# Antibody edits against a bacterial nucleotidyltransferase domain-containing protein

Target sequence: MAKRDAGYAMFRAKPGGLMTLEEKTALDELKRVLQERCGATSVVVYGSKARGDDSPDSDIDVMVVLEDYTPQIESAVDEAVYEINLAHDCLISVVIFGRQELEEGPLGESPLYKRILAEGVPV

Starting antibody Fv, numbered sequentially along each chain: VH: EVQLVESGGGVVQPGGSLRLSCAASGFDLNDYFMSWIRQAPGKGLEWVSGIERFARKKYYRDSVKGRFTISRDNSRKTLYLQMNSLRAEDTAVYYCARGFVWADPDDLEDYWGQGTTVTVSS VL: DIVMTQTPLSLPVTPGEPASISCRSNQDLVDDDGNNLLEWYLQKPGQSPRLLIYKASDRASGVPDRFSGSGAGTDFTLRISRVEAEDVGVYYCMQILETPRTFGQGTKVDIK

All structures and binding changes described here are computed predictions rather than measurements.

## Heavy-chain R56N and A103G

Heavy-chain R56 forms a salt bridge with target E103 but lies near the like-charged target R99; heavy-chain A103 only grazes the target. Together, R56N and A103G are predicted to improve binding, and the variant becomes the working design. The asparagine hydrogen-bonds to E103 and keeps the existing backbone bond. A shorter side chain or a more flexible glycine loop may help, but their effects cannot be separated.

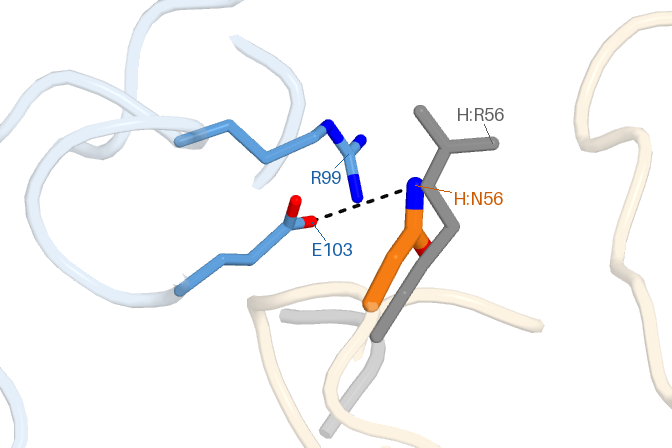
Heavy-chain R56N, with the old side chain gray, the new one orange, and target R99 and E103 blue. The close-ups each come from a single predicted structure, whose polar contacts are dashed; the text follows the consensus of the predictions, so the two can differ.

## Heavy-chain Y32F, F54Y and G103S

Heavy-chain Y32 rests on target P122, while heavy-chain F54 nestles among target S42, V44, M63, Y113, I116 and L117. Heavy-chain G103 makes little contact. With Y32F, F54Y and G103S, predicted affinity falls sharply. Position 32 leaves P122, position 54 leaves I116, and neighboring hydrogen bonds disappear as the antibody shifts. The largely hydrophobic patch may accommodate tyrosine's hydroxyl poorly.

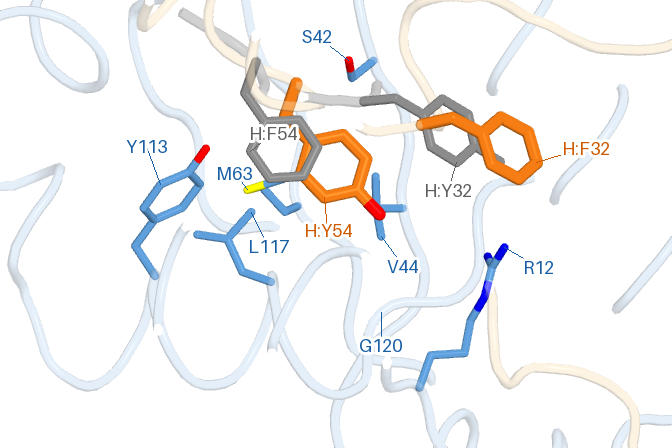
Heavy-chain F54Y and Y32F with target S42, V44, M63, Y113 and L117.

## Heavy-chain R53S and K57Y

R53S replaces an arginine that hydrogen-bonds to target Y113 and the backbone of L117 and G120. K57Y replaces a lysine paired with target E109. The variant is expected to be a much weaker binder. No reliable complex emerges, plausibly because serine lacks arginine's reach and tyrosine lacks lysine's charge.

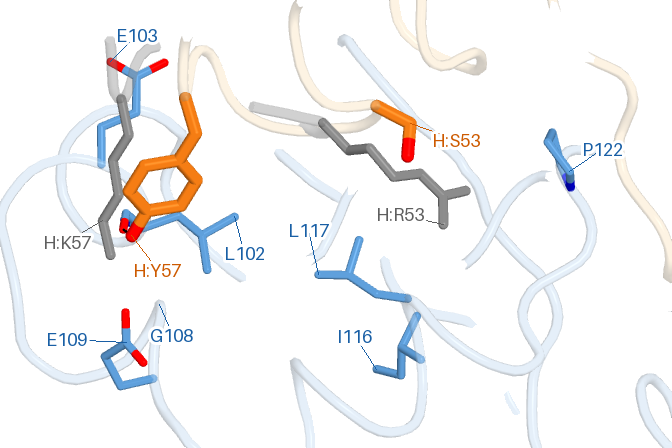
Heavy-chain K57Y and R53S with target E103, G108, E109 and L117.

## Heavy-chain E52I, F54N and D106L

E52I alters a residue lying against target L117, F54N replaces the ring in the hydrophobic patch, and D106L changes a residue without a stable contact. The modelled interaction gets far weaker, and the antibody cannot be placed with confidence. Losing the nonpolar ring is a likely contributor.

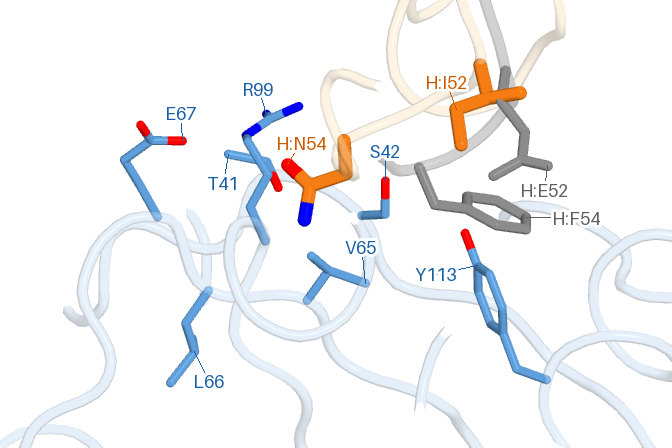
Heavy-chain F54N and E52I, overlaid on the working design's pose, with target S42, V65 and Y113.

## Heavy-chain L29I, N30D and N56R

Heavy-chain L29 has no lasting contact, heavy-chain N30 brushes target T41 and S42, and heavy-chain N56 bonds to target E103. Combining L29I, N30D and N56R is predicted to be strongly deleterious, leaving no dependable binding geometry. The starting design docks with arginine at 56, so the reversion alone seems an insufficient explanation.

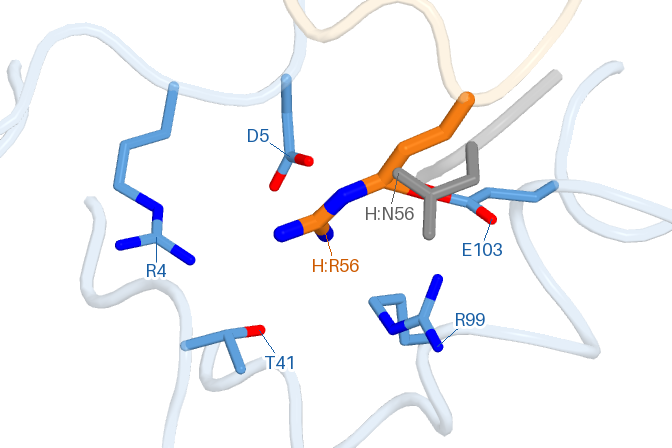
Heavy-chain N56R with target T41, R99 and E103.

## Heavy-chain Y32F and F54Y

Y32F and F54Y return without G103S, altering the rings that meet target P122 and the hydrophobic patch. The pair is predicted to impair binding. Contacts with target P122 and I116 again vanish, and heavy-chain D31 trades its hydrogen bond to target S42 for a salt bridge with target K31. At least one hydroxyl change appears to disturb the fit.

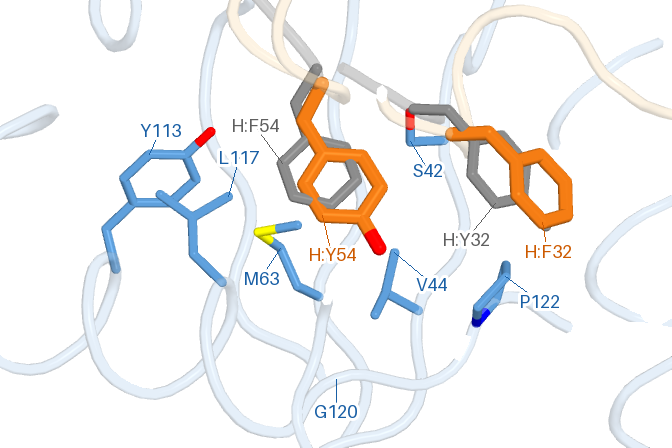
Heavy-chain F54Y and Y32F with target V44, M63, Y113 and P122.

## Heavy-chain A55S and P105W

A55S adds a hydroxyl to a residue touching target L102 and E103, and P105W replaces a proline that has no consistent contact in the working design. Predicted affinity rises, and both edits are carried forward. The serine stays against E103, while the tryptophan reaches target P15. Heavy-chain N30, R53 and W102 gain hydrogen bonds to target S42, I116 and A118, respectively, suggesting that the benefit partly reflects a reseated interface.

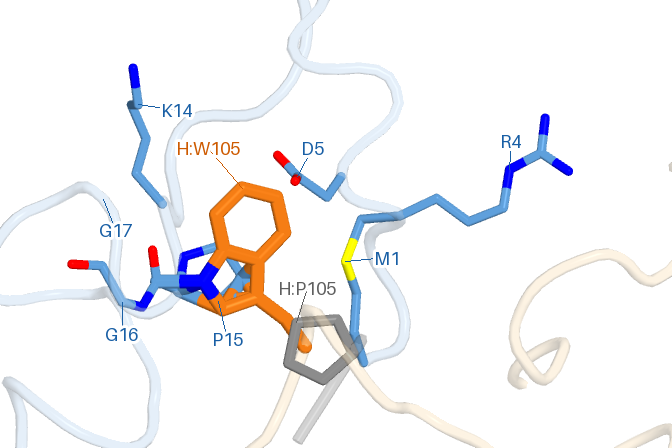
Heavy-chain P105W with target K14, P15 and G16.

## Heavy-chain E52L and W105L, light-chain D58Y

Heavy-chain E52L and W105L replace residues resting on target L117 and P15, respectively; light-chain D58Y replaces one that grazes target M1. The modelled interaction gets weaker. Position 52 retains L117, and position 105 moves to target M10, F11 and R12. Heavy-chain W102 loses its hold on target A118, which may outweigh the new packing.

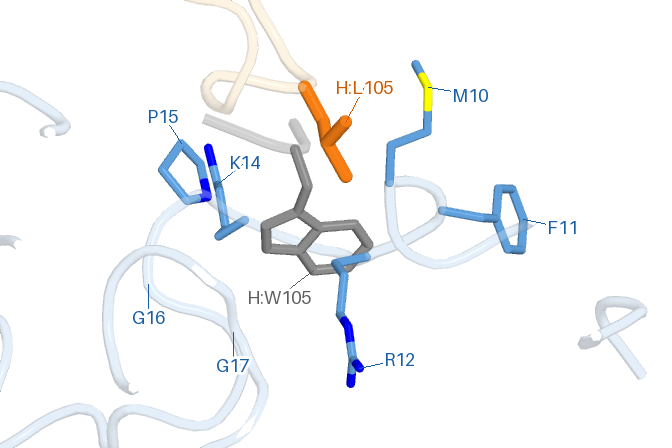
Heavy-chain W105L with target M10, F11, R12 and P15.

## Heavy-chain N56D, light-chain D58N

Heavy-chain N56 now bonds to target E103 only through its own backbone, and light-chain D58 scarcely reaches target M1. N56D with D58N is predicted to be neutral, so the working design stands. The new aspartate forms a salt bridge with target R99 but sits near the negative E103. Attraction and repulsion may roughly cancel.

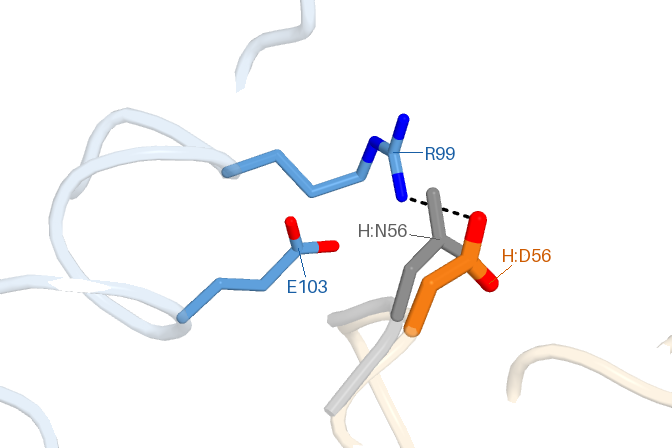
Heavy-chain N56D with target R99 and E103.

## Heavy-chain N56S, light-chain R59L

Heavy-chain N56S shortens the residue bonded to target E103, while light-chain R59L replaces an arginine that skims target M1. Predicted affinity is essentially unchanged, and neither edit is kept. The serine makes only glancing contact with E103 and the leucine has no steady partner, suggesting that the backbone bond at 56 is dispensable.

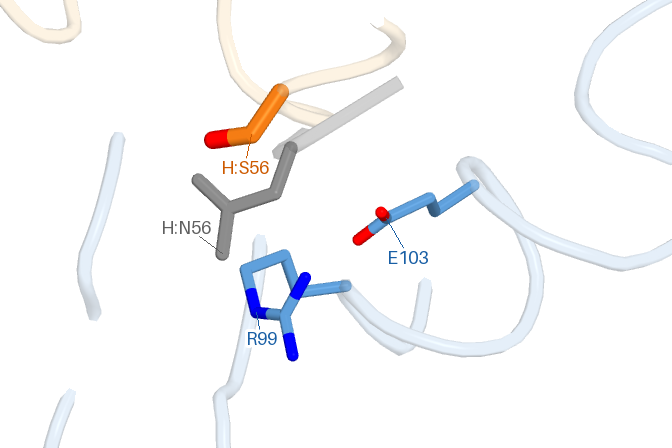
Heavy-chain N56S with target R99 and E103.

## Heavy-chain F54R and D106L

F54R puts a charge where phenylalanine meets target S42, V44, M63, Y113 and L117. D106L replaces an aspartate at the fringe of target P15. These edits are predicted to impair binding severely, and no trustworthy docked arrangement results. Burying a charge among hydrophobic residues is probably costly, although D106L, also present alongside F54N, may contribute.

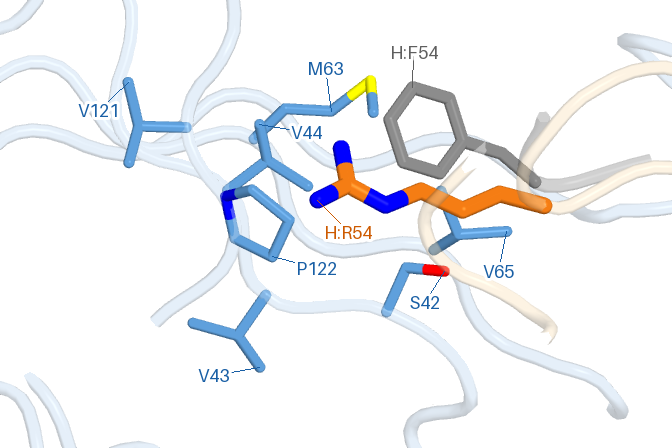
Heavy-chain F54R, overlaid on the working design's pose, with target S42, V44 and M63.

## Heavy-chain N30T and K57R

N30T replaces a hydrogen-bond partner of target T41 and S42, and K57R replaces the lysine contacting target E103 and E109. The variant is expected to bind about equally well and is not adopted. Threonine loses the hydrogen bonds, whereas arginine keeps the E109 salt bridge and bonds to the backbone of target L102 and E103, possibly compensating.

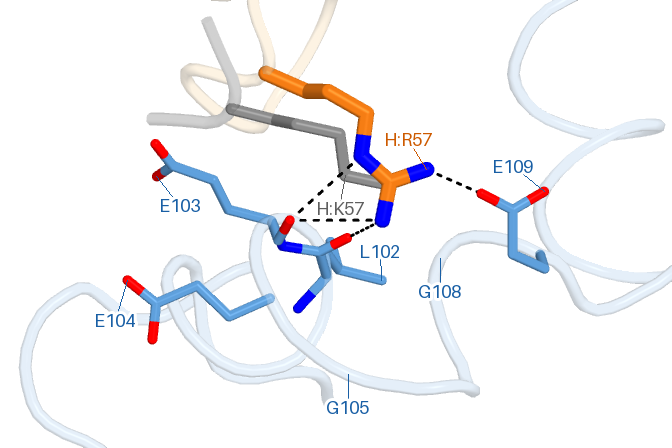
Heavy-chain K57R with target L102, E103 and E109.

## Heavy-chain N56K, light-chain R59F

Heavy-chain N56K makes the residue bonded to target E103 positive, and light-chain R59F changes a marginal contact with target M1. The combination is predicted to be neutral and is set aside. The lysine lies against target R99 despite their like charges, while the phenylalanine finds no stable partner. Charge at 56 therefore seems to matter little.

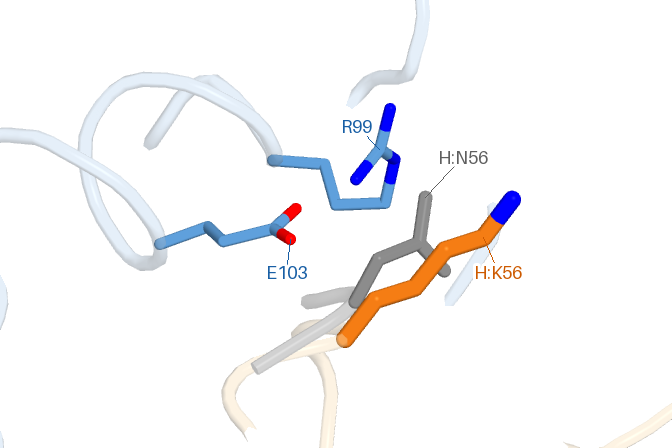
Heavy-chain N56K with target R99 and E103.

## Heavy-chain W105P and L108S

W105P removes the tryptophan resting on target P15, and L108S changes a residue with no persistent contact. The modelled interaction stays about as strong, and the working design is retained. Proline meets target K14 in a shifted pose. Tryptophan thus appears unnecessary here, which cautions against crediting it alone for the earlier gain.

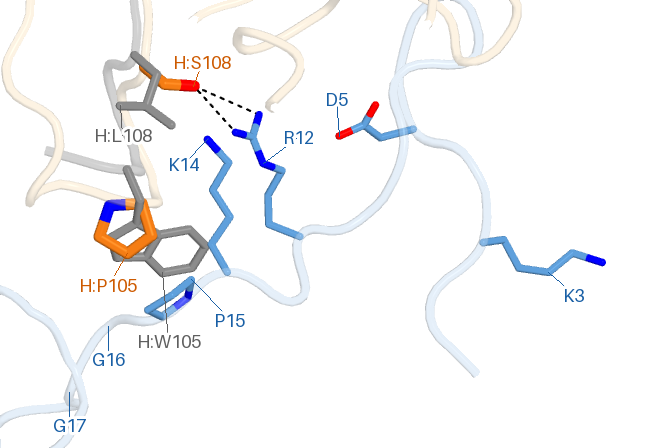
Heavy-chain W105P and L108S with target R12, K14 and P15.

## Heavy-chain F33W, N56W and D110S

N56W enlarges the residue bonded to target E103, while F33W and D110S alter residues without stable target contacts. This variant is expected to be a stronger binder and becomes the working design. Heavy-chain W56 lies against target T41 and R99, and the heavy-chain S55 backbone bonds to R99, although the hydrogen bonds gained with A55S and P105W disappear. Broad aromatic packing may explain the gain. Positions 33 and 110 still lack steady contacts but could influence loop shape.

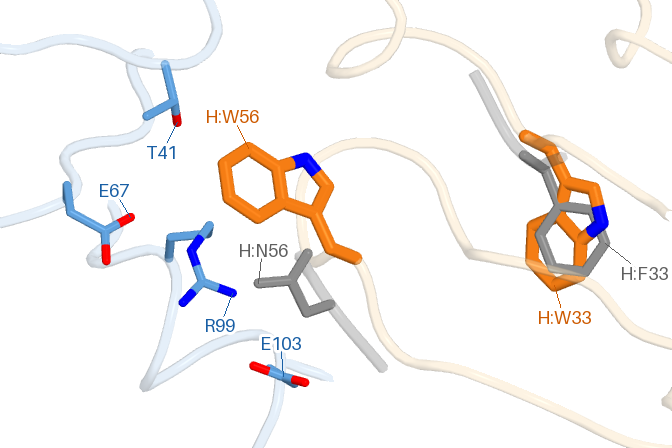
Heavy-chain N56W and F33W with target T41, E67, R99 and E103.

## Heavy-chain N30Y and K58R

N30Y replaces an asparagine bonded to the backbone of target T41, and K58R replaces a lysine that brushes target E103. Predicted affinity falls, so neither edit is kept. Tyrosine touches T41 without the hydrogen bond, and arginine makes no lasting contact. Since N30T gives up that bond in a neutral variant, tyrosine's bulk or the edit at 58 seems a likelier cause.

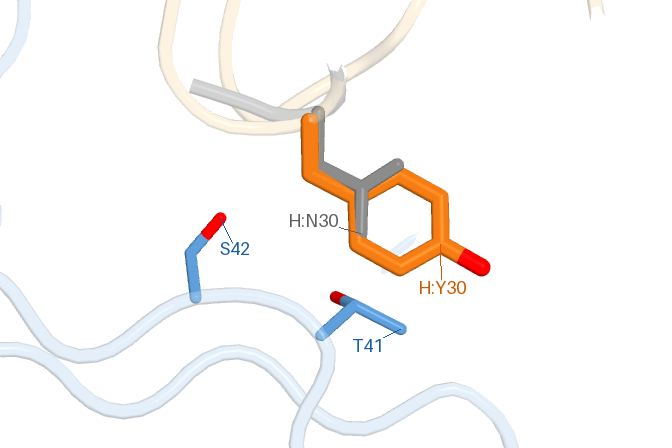
Heavy-chain N30Y with target T41 and S42.

## The resulting design

The best design overall carries heavy-chain F33W, A55S, R56W, A103G, P105W and D110S. It has a confidently modelled interface and is expected to be a much stronger binder than the starting antibody.

Final sequence: VH: EVQLVESGGGVVQPGGSLRLSCAASGFDLNDYWMSWIRQAPGKGLEWVSGIERFSWKKYYRDSVKGRFTISRDNSRKTLYLQMNSLRAEDTAVYYCARGFVWGDWDDLESYWGQGTTVTVSS VL: DIVMTQTPLSLPVTPGEPASISCRSNQDLVDDDGNNLLEWYLQKPGQSPRLLIYKASDRASGVPDRFSGSGAGTDFTLRISRVEAEDVGVYYCMQILETPRTFGQGTKVDIK

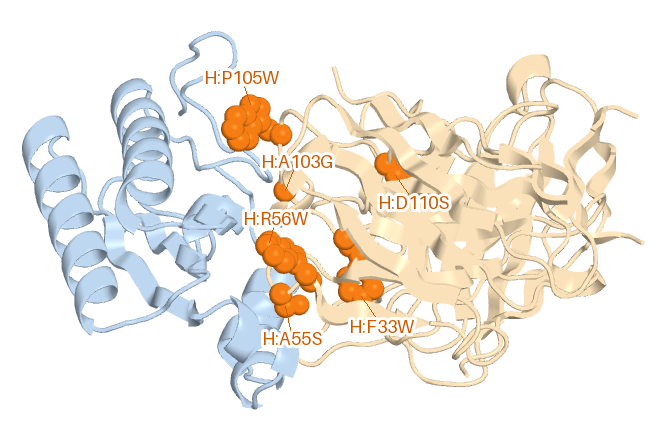
The final complex, with the target pale blue, the antibody pale orange, and side chains that differ from the start as orange spheres.

The predictions favor an interface centered on the second heavy-chain binding loop. There, they prefer phenylalanine at 54 for the hydrophobic patch around target V44, M63 and L117, arginine at 53 to reach the target backbone, and lysine or arginine at 57 opposite target E109. Heavy-chain position 56 tolerates varied chemistry, with tryptophan against target T41 and R99 in the best combination, beside a small serine at 55.

Around this core, the favored design keeps heavy-chain D31 and Y32 on target P122, heavy-chain E52 bonded to target Y113, and light-chain D33 paired with target R115. Heavy-chain V101, W102 and W105 add nonpolar contacts with target V121, A118 and F11, respectively.

Although every edit is tested in combination, the predictions argue against polar or charged replacements at heavy-chain 54, the seemingly mild pairing of Y32F with F54Y, and removing the positive side chains at heavy-chain 53 and 57 together.